Minibinder mutations against a RidA family protein

The target is a RidA family protein.

Target sequence: MPADRTPVTAQGAPRPGGPYSHGIRTAGPLLFLAGQVPIDPATNQQVGGPIEQQAGQALENLRTVAAAAGGRLEDAVSVRVFLADMADFPALNEVYRRYFAEPFPARTTIQSNLPGFAVEIDAVIALPPEAT

Starting binder sequence: QSYDKKISGKLTEDQFIGEIEMLVKSMKLLYKRKDQNDPKHIAIYKKFQKAIDELYEAREKGKFGTDEFYDLANKALNAHKELRDS

Backbone model:
Amino acid sequence: MPADRTPVTAQGAPRPGGPYSHGIRTAGPLLFLAGQVPIDPATNQQVGGPIEQQAGQALENLRTVAAAAGGRLEDAVSVRVFLADMADFPALNEVYRRYFAEPFPARTTIQSNLPGFAVEIDAVIALPPEAT
Amino acid sequence: QSYDKKISGKLTEDQFIGEIEMLVKSMKLLYKRKDQNDPKHIAIYKKFQKAIDELYEAREKGKFGTDEFYDLANKALNAHKELRDS
Repeated sequence: MPADRTPVTAQGAPRPGGPYSHGIRTAGPLLFLAGQVPIDPATNQQVGGPIEQQAGQALENLRTVAAAAGGRLEDAVSVRVFLADMADFPALNEVYRRYFAEPFPARTTIQSNLPGFAVEIDAVIALPPEAT
Repeated sequence: QSYDKKISGKLTEDQFIGEIEMLVKSMKLLYKRKDQNDPKHIAIYKKFQKAIDELYEAREKGKFGTDEFYDLANKALNAHKELRDS
């Protein structure tokens, strides 16, 4: 059974400015994921390189944790992205669209000082309803 | 990776244009950090500007969603990446 995710549409709100919804309504259950950085879980070492590679690793790490709880990353209702450099935003969006589709999660993206990482990402995931 | 009907079909027109507006803002930020007297950087920025101008013109002509429209968006994105990596 799919997780419950319903996008919110508001005529009085600004146009959506990217691959995000203004809001996502859900009945839950919810899984709150800690932020992931570009660390390769096989070696426990930082993945360097361009933002595309680093964001991919962070997103894969989130996917692994979501799966451990019986969830799917694509069922996120909220995502926060922390970028070391906002000039990376277009390339981050390119990678992001490979992991998410309509209805896109609600999202906030900000520039933040990160200790040697280009990106950190967290998410809140809607889980499938429990069987009764 | 690039814009095409399959990938861009996941976005509404408003969401797509929002990505383009963010790309323009990011390119301006990036260009301010580059040597603006370097002919290579100037040429990349002009290529970007031309692609963006043509993309908005194509949108005004009702060409959103066509291969021509996606090709222009990809030219702009590639110029951004080229400047980033230069």

Every structure and outcome described here is a computed prediction, not an assay measurement.

The first mutant, R33A in the binder's second helix, is predicted to bind worse than the starting design, which serves as the reference. Arg33 forms a salt bridge with the target's Asp85, while the short, neutral alanine makes no lasting contact. The binder's Ile7 picks up a contact with the target's Arg97, which apparently does not compensate.

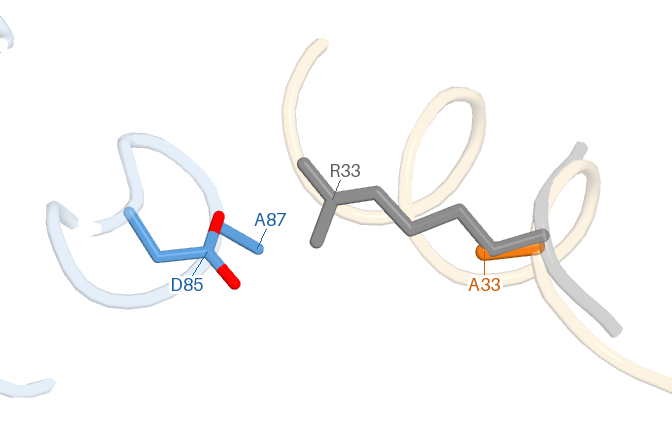
R33A near the target's Asp85 and Ala87, with the old side chain in gray, the new one in orange and target residues in blue. Each close-up shows one of several predicted models, with close polar atoms joined by dashes; the description keeps to bonds found in a majority of the models.

For Q15E, also in helix 2, predicted affinity falls sharply relative to the reference. Gln15 lies against the target's Pro16, Gly18 and Phe104, and hydrogen bonds to Glu102 and the backbone of Tyr20. Glutamate keeps only the Pro16 contact. It has nearly the same shape as glutamine, but it cannot donate a hydrogen bond and brings a negative charge close to Glu102, which probably explains the drop.

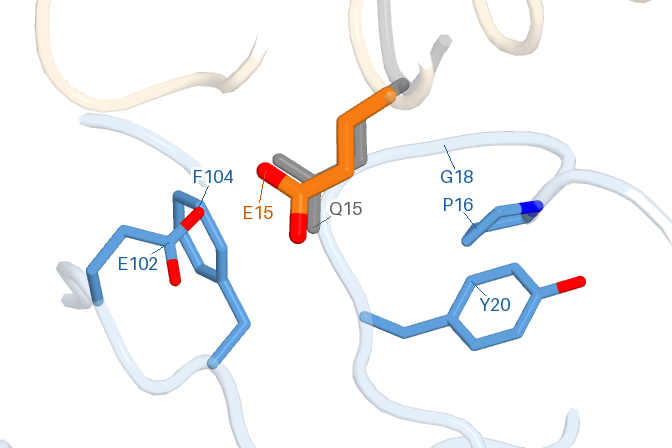
Q15E with the target's Pro16, Gly18, Tyr20, Glu102 and Phe104.

L29R is expected to make the binder inferior to the reference. Leu29, in helix 2, rests on the target's Met86 and Ala87, whereas arginine only grazes them. The binder's His80 also loses its hydrogen bond to the Ala87 backbone. This nonpolar patch seems to suit a compact hydrophobic side chain better than a long, charged one.

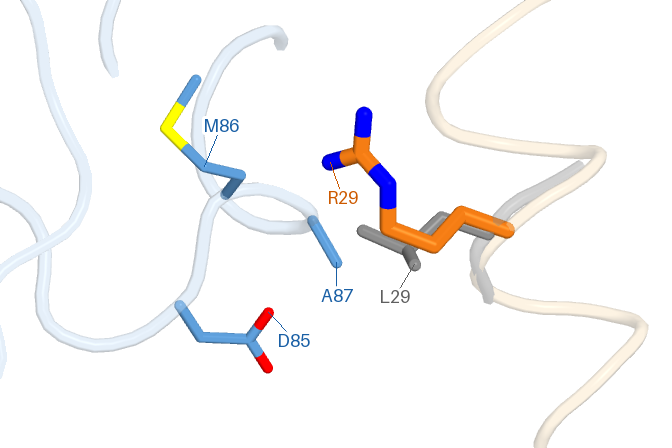
L29R beside the target's Asp85, Met86 and Ala87.

The short version for Q1G: likely no change in binding. Neither glutamine nor glycine at the binder's N-terminus holds a contact with the target. Elsewhere, the binder's Glu19 gains a backbone hydrogen bond to the target's Gly17, and its Gln15 loses the one to Tyr20. The reference keeps Gln1.

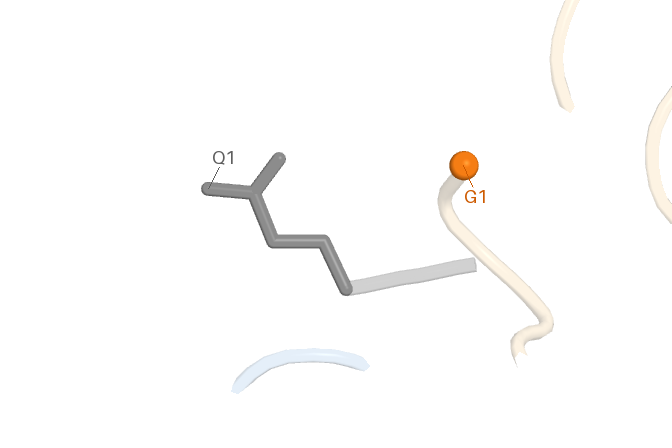
Q1G, with the old binder laid onto the new pose and no target residue near enough to draw.

In simulations of the complex, L11F is predicted to bind less favorably than the reference. Leu11 sits in the loop before helix 2 and touches the target's Pro19, Arg97 and Phe104, as does phenylalanine. The differences appear nearby: the binder's Gln15 loses its contacts with the target's Gly18 and Tyr20, and its Glu19 comes off Pro19. Despite some new contacts elsewhere, the larger ring may crowd these neighbors out of position.

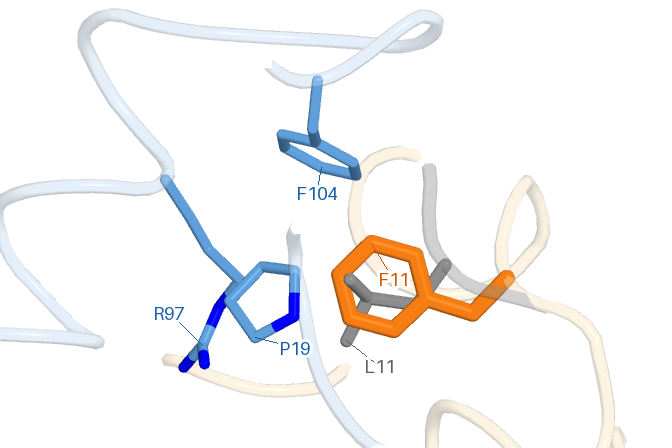
L11F among the target's Pro19, Arg97 and Phe104.

With L30I in place, the modelled binder appears to outbind the reference. Leu30, in helix 2, has no persistent contact with the target, but isoleucine reaches the target's Ala87. Branching closer to the backbone plausibly puts nonpolar bulk where that small side chain can meet it. The gain comes even though the binder's His80 loses its hydrogen bond to the Ala87 backbone. L30I is carried forward, and this mutant becomes the reference.

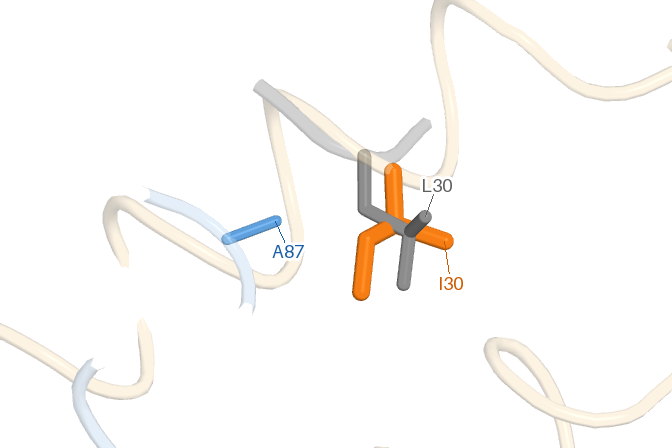
L30I next to the target's Ala87.

K10N, in helix 1, is predicted to bind about as well as the new reference. Lysine and asparagine both lie against the target's Ala101, and the rest of the interface is unchanged. The contact does not seem to need lysine's length or charge. The reference keeps Lys10.

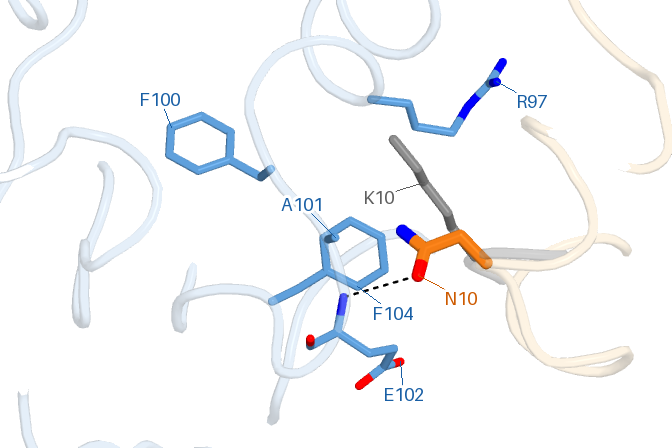
K10N with the target's Arg97, Phe100, Ala101, Glu102 and Phe104.

For G18Y, computed affinity falls far below that of the reference. The binder's Gly18, in helix 2, just brushes the target's Gly17, and tyrosine presses on both Gly17 and Gly18 of that target loop. Meanwhile, the binder's Ser2 and Tyr3 lose their contacts with the target's Arg97. A likely reading is that the ring acts as a wedge where the helix needs to lie close, so the added contact comes at the expense of the overall fit.

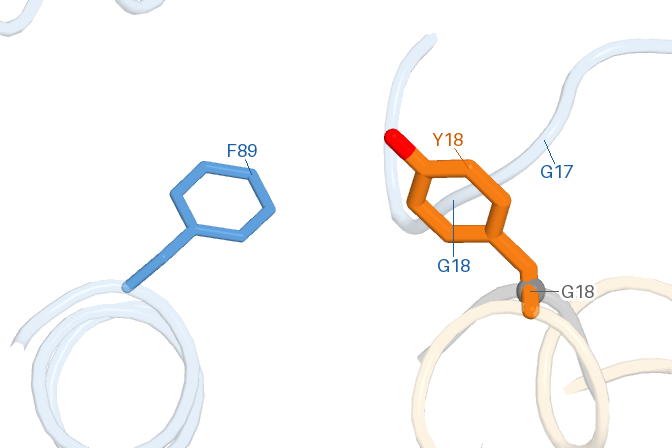
G18Y near the target's Gly17, Gly18 and Phe89.

E19I is expected to leave the binder far inferior to the reference. Glu19, in helix 2, lies against the target's Pro19, Asn93 and Arg97 and forms a salt bridge with that arginine. Isoleucine touches only the target's Gly18 and Pro19. The binder's Ser2 also loses a hydrogen bond to Arg97, and its Lys10 and Gln15 pull away from Ala101 and Phe104, respectively. The charge pair probably helps hold this whole end of the interface in place.

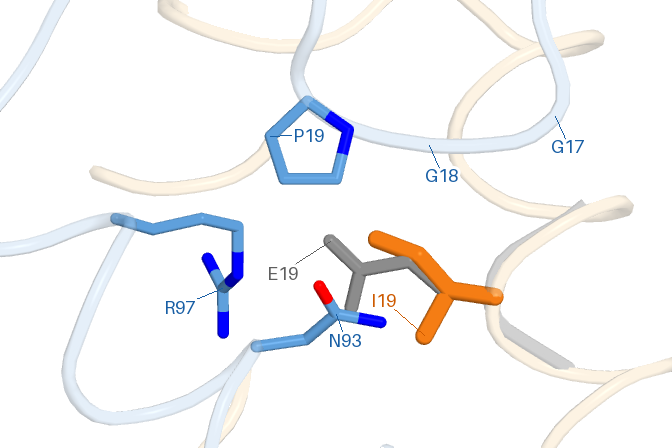
E19I with the target's Gly17, Gly18, Pro19, Asn93 and Arg97.

R33K likely means worse binding. Lysine preserves the salt bridge from helix 2 to the target's Asp85, so the contacts do not explain the loss. With alanine also unfavorable here, the preference seems to be for arginine itself, perhaps because its longer reach and flat guanidinium group pair better with a carboxylate.

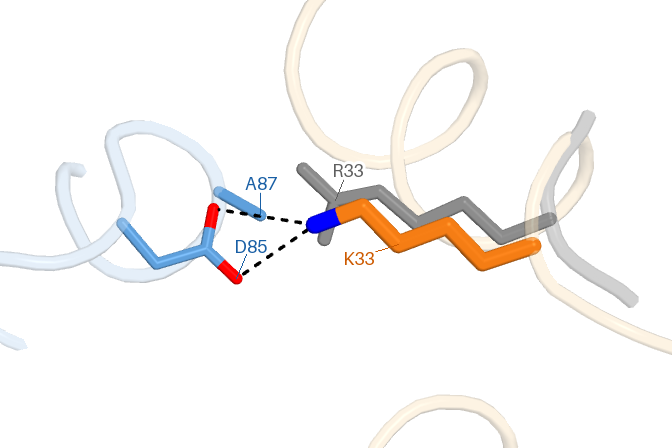
R33K beside the target's Asp85 and Ala87.

In the modelled complex, D14L is predicted to bind less favorably than the reference. Asp14, early in helix 2, both rests against the target's Arg15 and forms a salt bridge with it. Leucine keeps the touch but cannot pair with the charge, which is the probable cost.

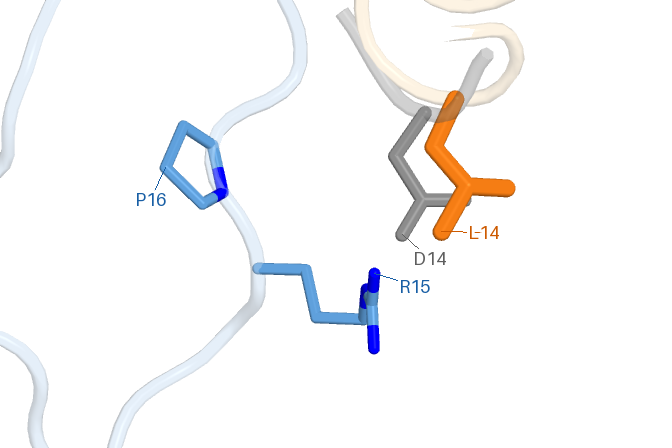
D14L near the target's Arg15 and Pro16.

With K81L in place, the binder is predicted to underperform the reference by a wide margin. Lys81, in helix 4, forms a salt bridge with the target's Glu94, while leucine merely skims Glu52. Hydrogen bonds also rearrange along the binder, with new ones to the target's Gly17 and Gly18 and losses at Arg97 and Ala87. A hydrophobic side chain offers little to this acidic surface, and losing the bridge may let the binder shift.

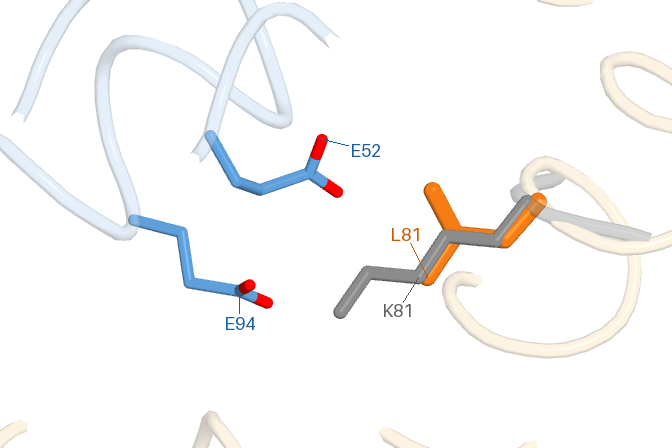
K81L with the target's Glu52 and Glu94.

D14Y is predicted to bind worse than the reference. Tyrosine covers the target's Pro16 as well as Arg15, but gives up the salt bridge that Asp14 makes. The binder's Tyr3 and Leu29 also lose contact with the target's Arg97 and Ala87, respectively. Taken with D14L, this suggests that a negative charge beside Arg15 is worth more than extra surface.

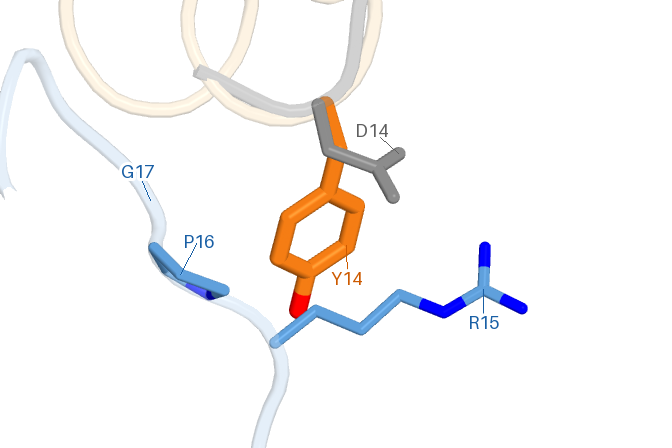
D14Y against the target's Arg15, Pro16 and Gly17.

For S26V, modelled affinity falls relative to the reference. Ser26, in helix 2, sits against the target's Ala87 and Pro90 and hydrogen bonds to the Ala87 backbone. Valine touches the same residues but has no hydroxyl, and several contacts shift toward the binder's N-terminal end. Either the missing hydrogen bond or the added bulk in a close-fitting spot could be responsible.

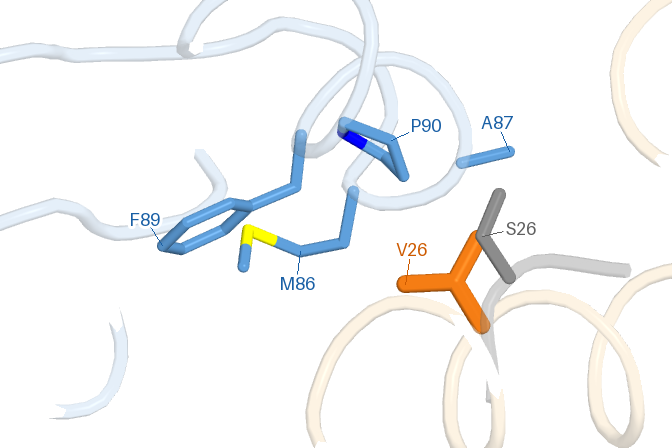
S26V with the target's Met86, Ala87, Phe89 and Pro90.

R84G is expected to make the binder much weaker than the reference. Arg84, near the end of helix 4, forms a salt bridge with the target's Glu52, and glycine has no side chain to replace it. A new contact between the binder's Leu77 and the target's Glu94 does not rescue the mutant. The lost charge pair is the likeliest cause, though glycine may also loosen the helix.

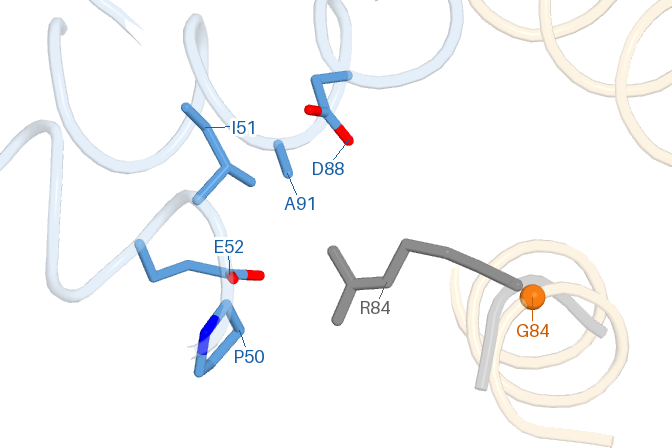
R84G near the target's Pro50, Ile51, Glu52, Asp88 and Ala91.

The short version for H80Y: likely better binding. In the reference, His80 of helix 4 only rests on the target's Pro90. Tyrosine keeps that contact and hydrogen bonds to the backbone of the target's Ala87, while the binder's Ser26 loses its own bond to that backbone. The longer aromatic side chain may be better placed to cover the proline and reach the backbone at once. H80Y is carried forward, making L30I/H80Y the reference.

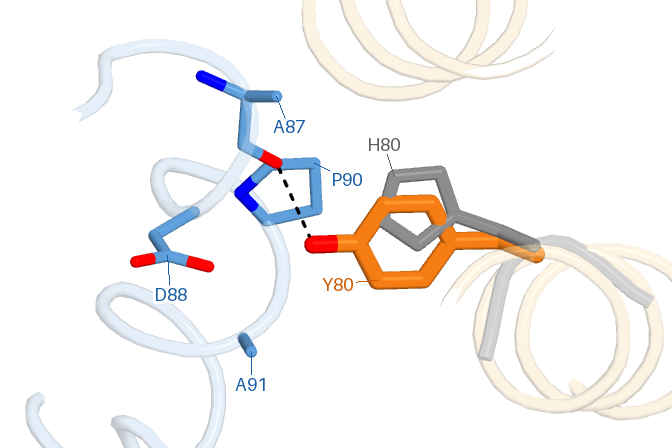
H80Y with the target's Ala87, Asp88, Pro90 and Ala91.

In simulations, M22I is predicted to bind about as favorably as the reference. Met22, in helix 2, lies on the target's Phe89, and isoleucine touches both Phe89 and Pro90. The binder's Ser26 gains a hydrogen bond to the target's Met86 backbone, and its Arg59 no longer sits near the like-charged Arg15 of the target. These changes bring no clear net gain, and either hydrophobic side chain seems adequate. The reference keeps Met22.

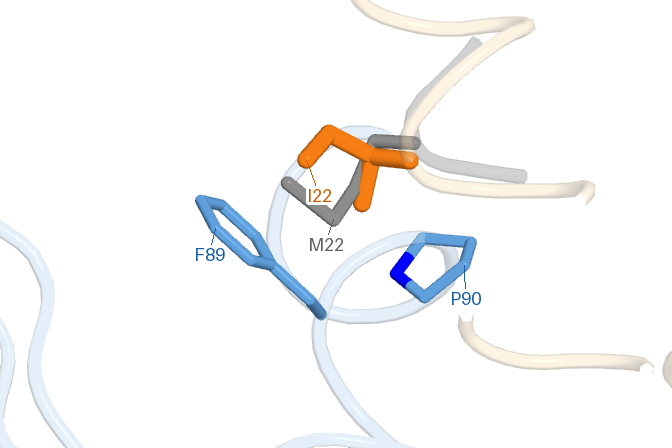
M22I beside the target's Phe89 and Pro90.

With Q15D in place, the modelled binder appears to fall far short of the reference. Aspartate loses the hydrogen bonds that Gln15 makes to the target's Glu102 and Tyr20 backbone, along with its contacts to Gly18 and Phe104. It touches only Pro16 and puts a negative charge near Glu102, just as glutamate does. The target's Arg15 also trades its salt bridge with the binder's Asp14 for one with Glu21. Both acids fare very poorly at position 15, which points to charge and lost hydrogen bonding rather than length.

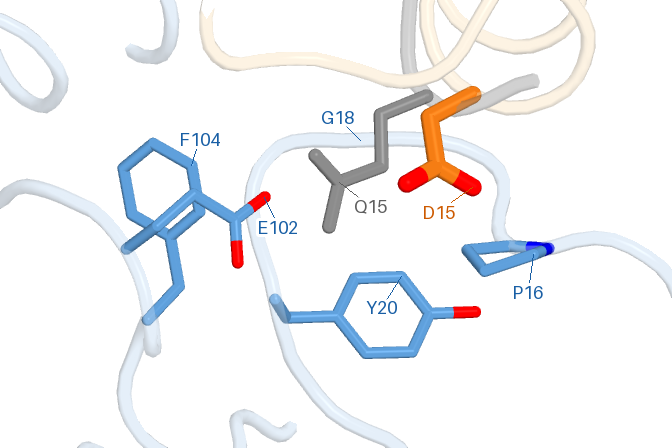
Q15D with the target's Pro16, Gly18, Tyr20, Glu102 and Phe104.

The best design overall is L30I/H80Y. It is predicted to bind far better than the starting design, and its interface is modelled with confidence.

Final binder sequence: QSYDKKISGKLTEDQFIGEIEMLVKSMKLIYKRKDQNDPKHIAIYKKFQKAIDELYEAREKGKFGTDEFYDLANKALNAYKELRDS

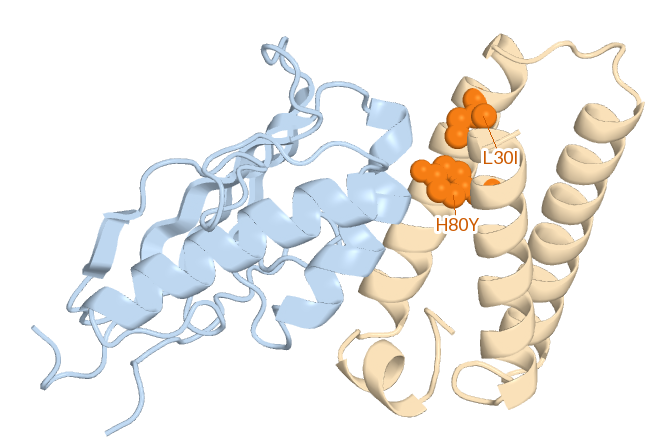
The final complex, with the target in pale blue, the binder in pale orange and the side chains changed by L30I/H80Y as orange spheres.

The predictions favor a binder that meets this target mainly through helices 2 and 4, with charges matched to the surface. Binder Asp14 and Glu19 pair with the target's Arg15 and Arg97, while binder Arg33, Lys81 and Arg84 pair with its Asp85, Glu94 and Glu52. Removing any of these charges lowers predicted binding, most severely at positions 19, 81 and 84, and at position 33 even lysine falls short of arginine. Position 15 favors glutamine, a neutral side chain that can hydrogen bond to the target's Glu102 and Tyr20 backbone, and acids there are strongly disfavored.

Around the target's Ala87, Phe89 and Pro90, the predictions favor closely fitted side chains on the binder: leucine at 29, isoleucine at 30, methionine or isoleucine at 22, a small serine at 26, and a tyrosine at 80 that both covers Pro90 and bonds to the Ala87 backbone. Arginine at 29 and valine at 26 are best avoided, as are aromatic rings in place of the binder's Leu11 and Gly18, where it approaches the target loop spanning Gly17 to Pro19. Binder positions 1 and 10 tolerate the substitutions tried, with no predicted benefit.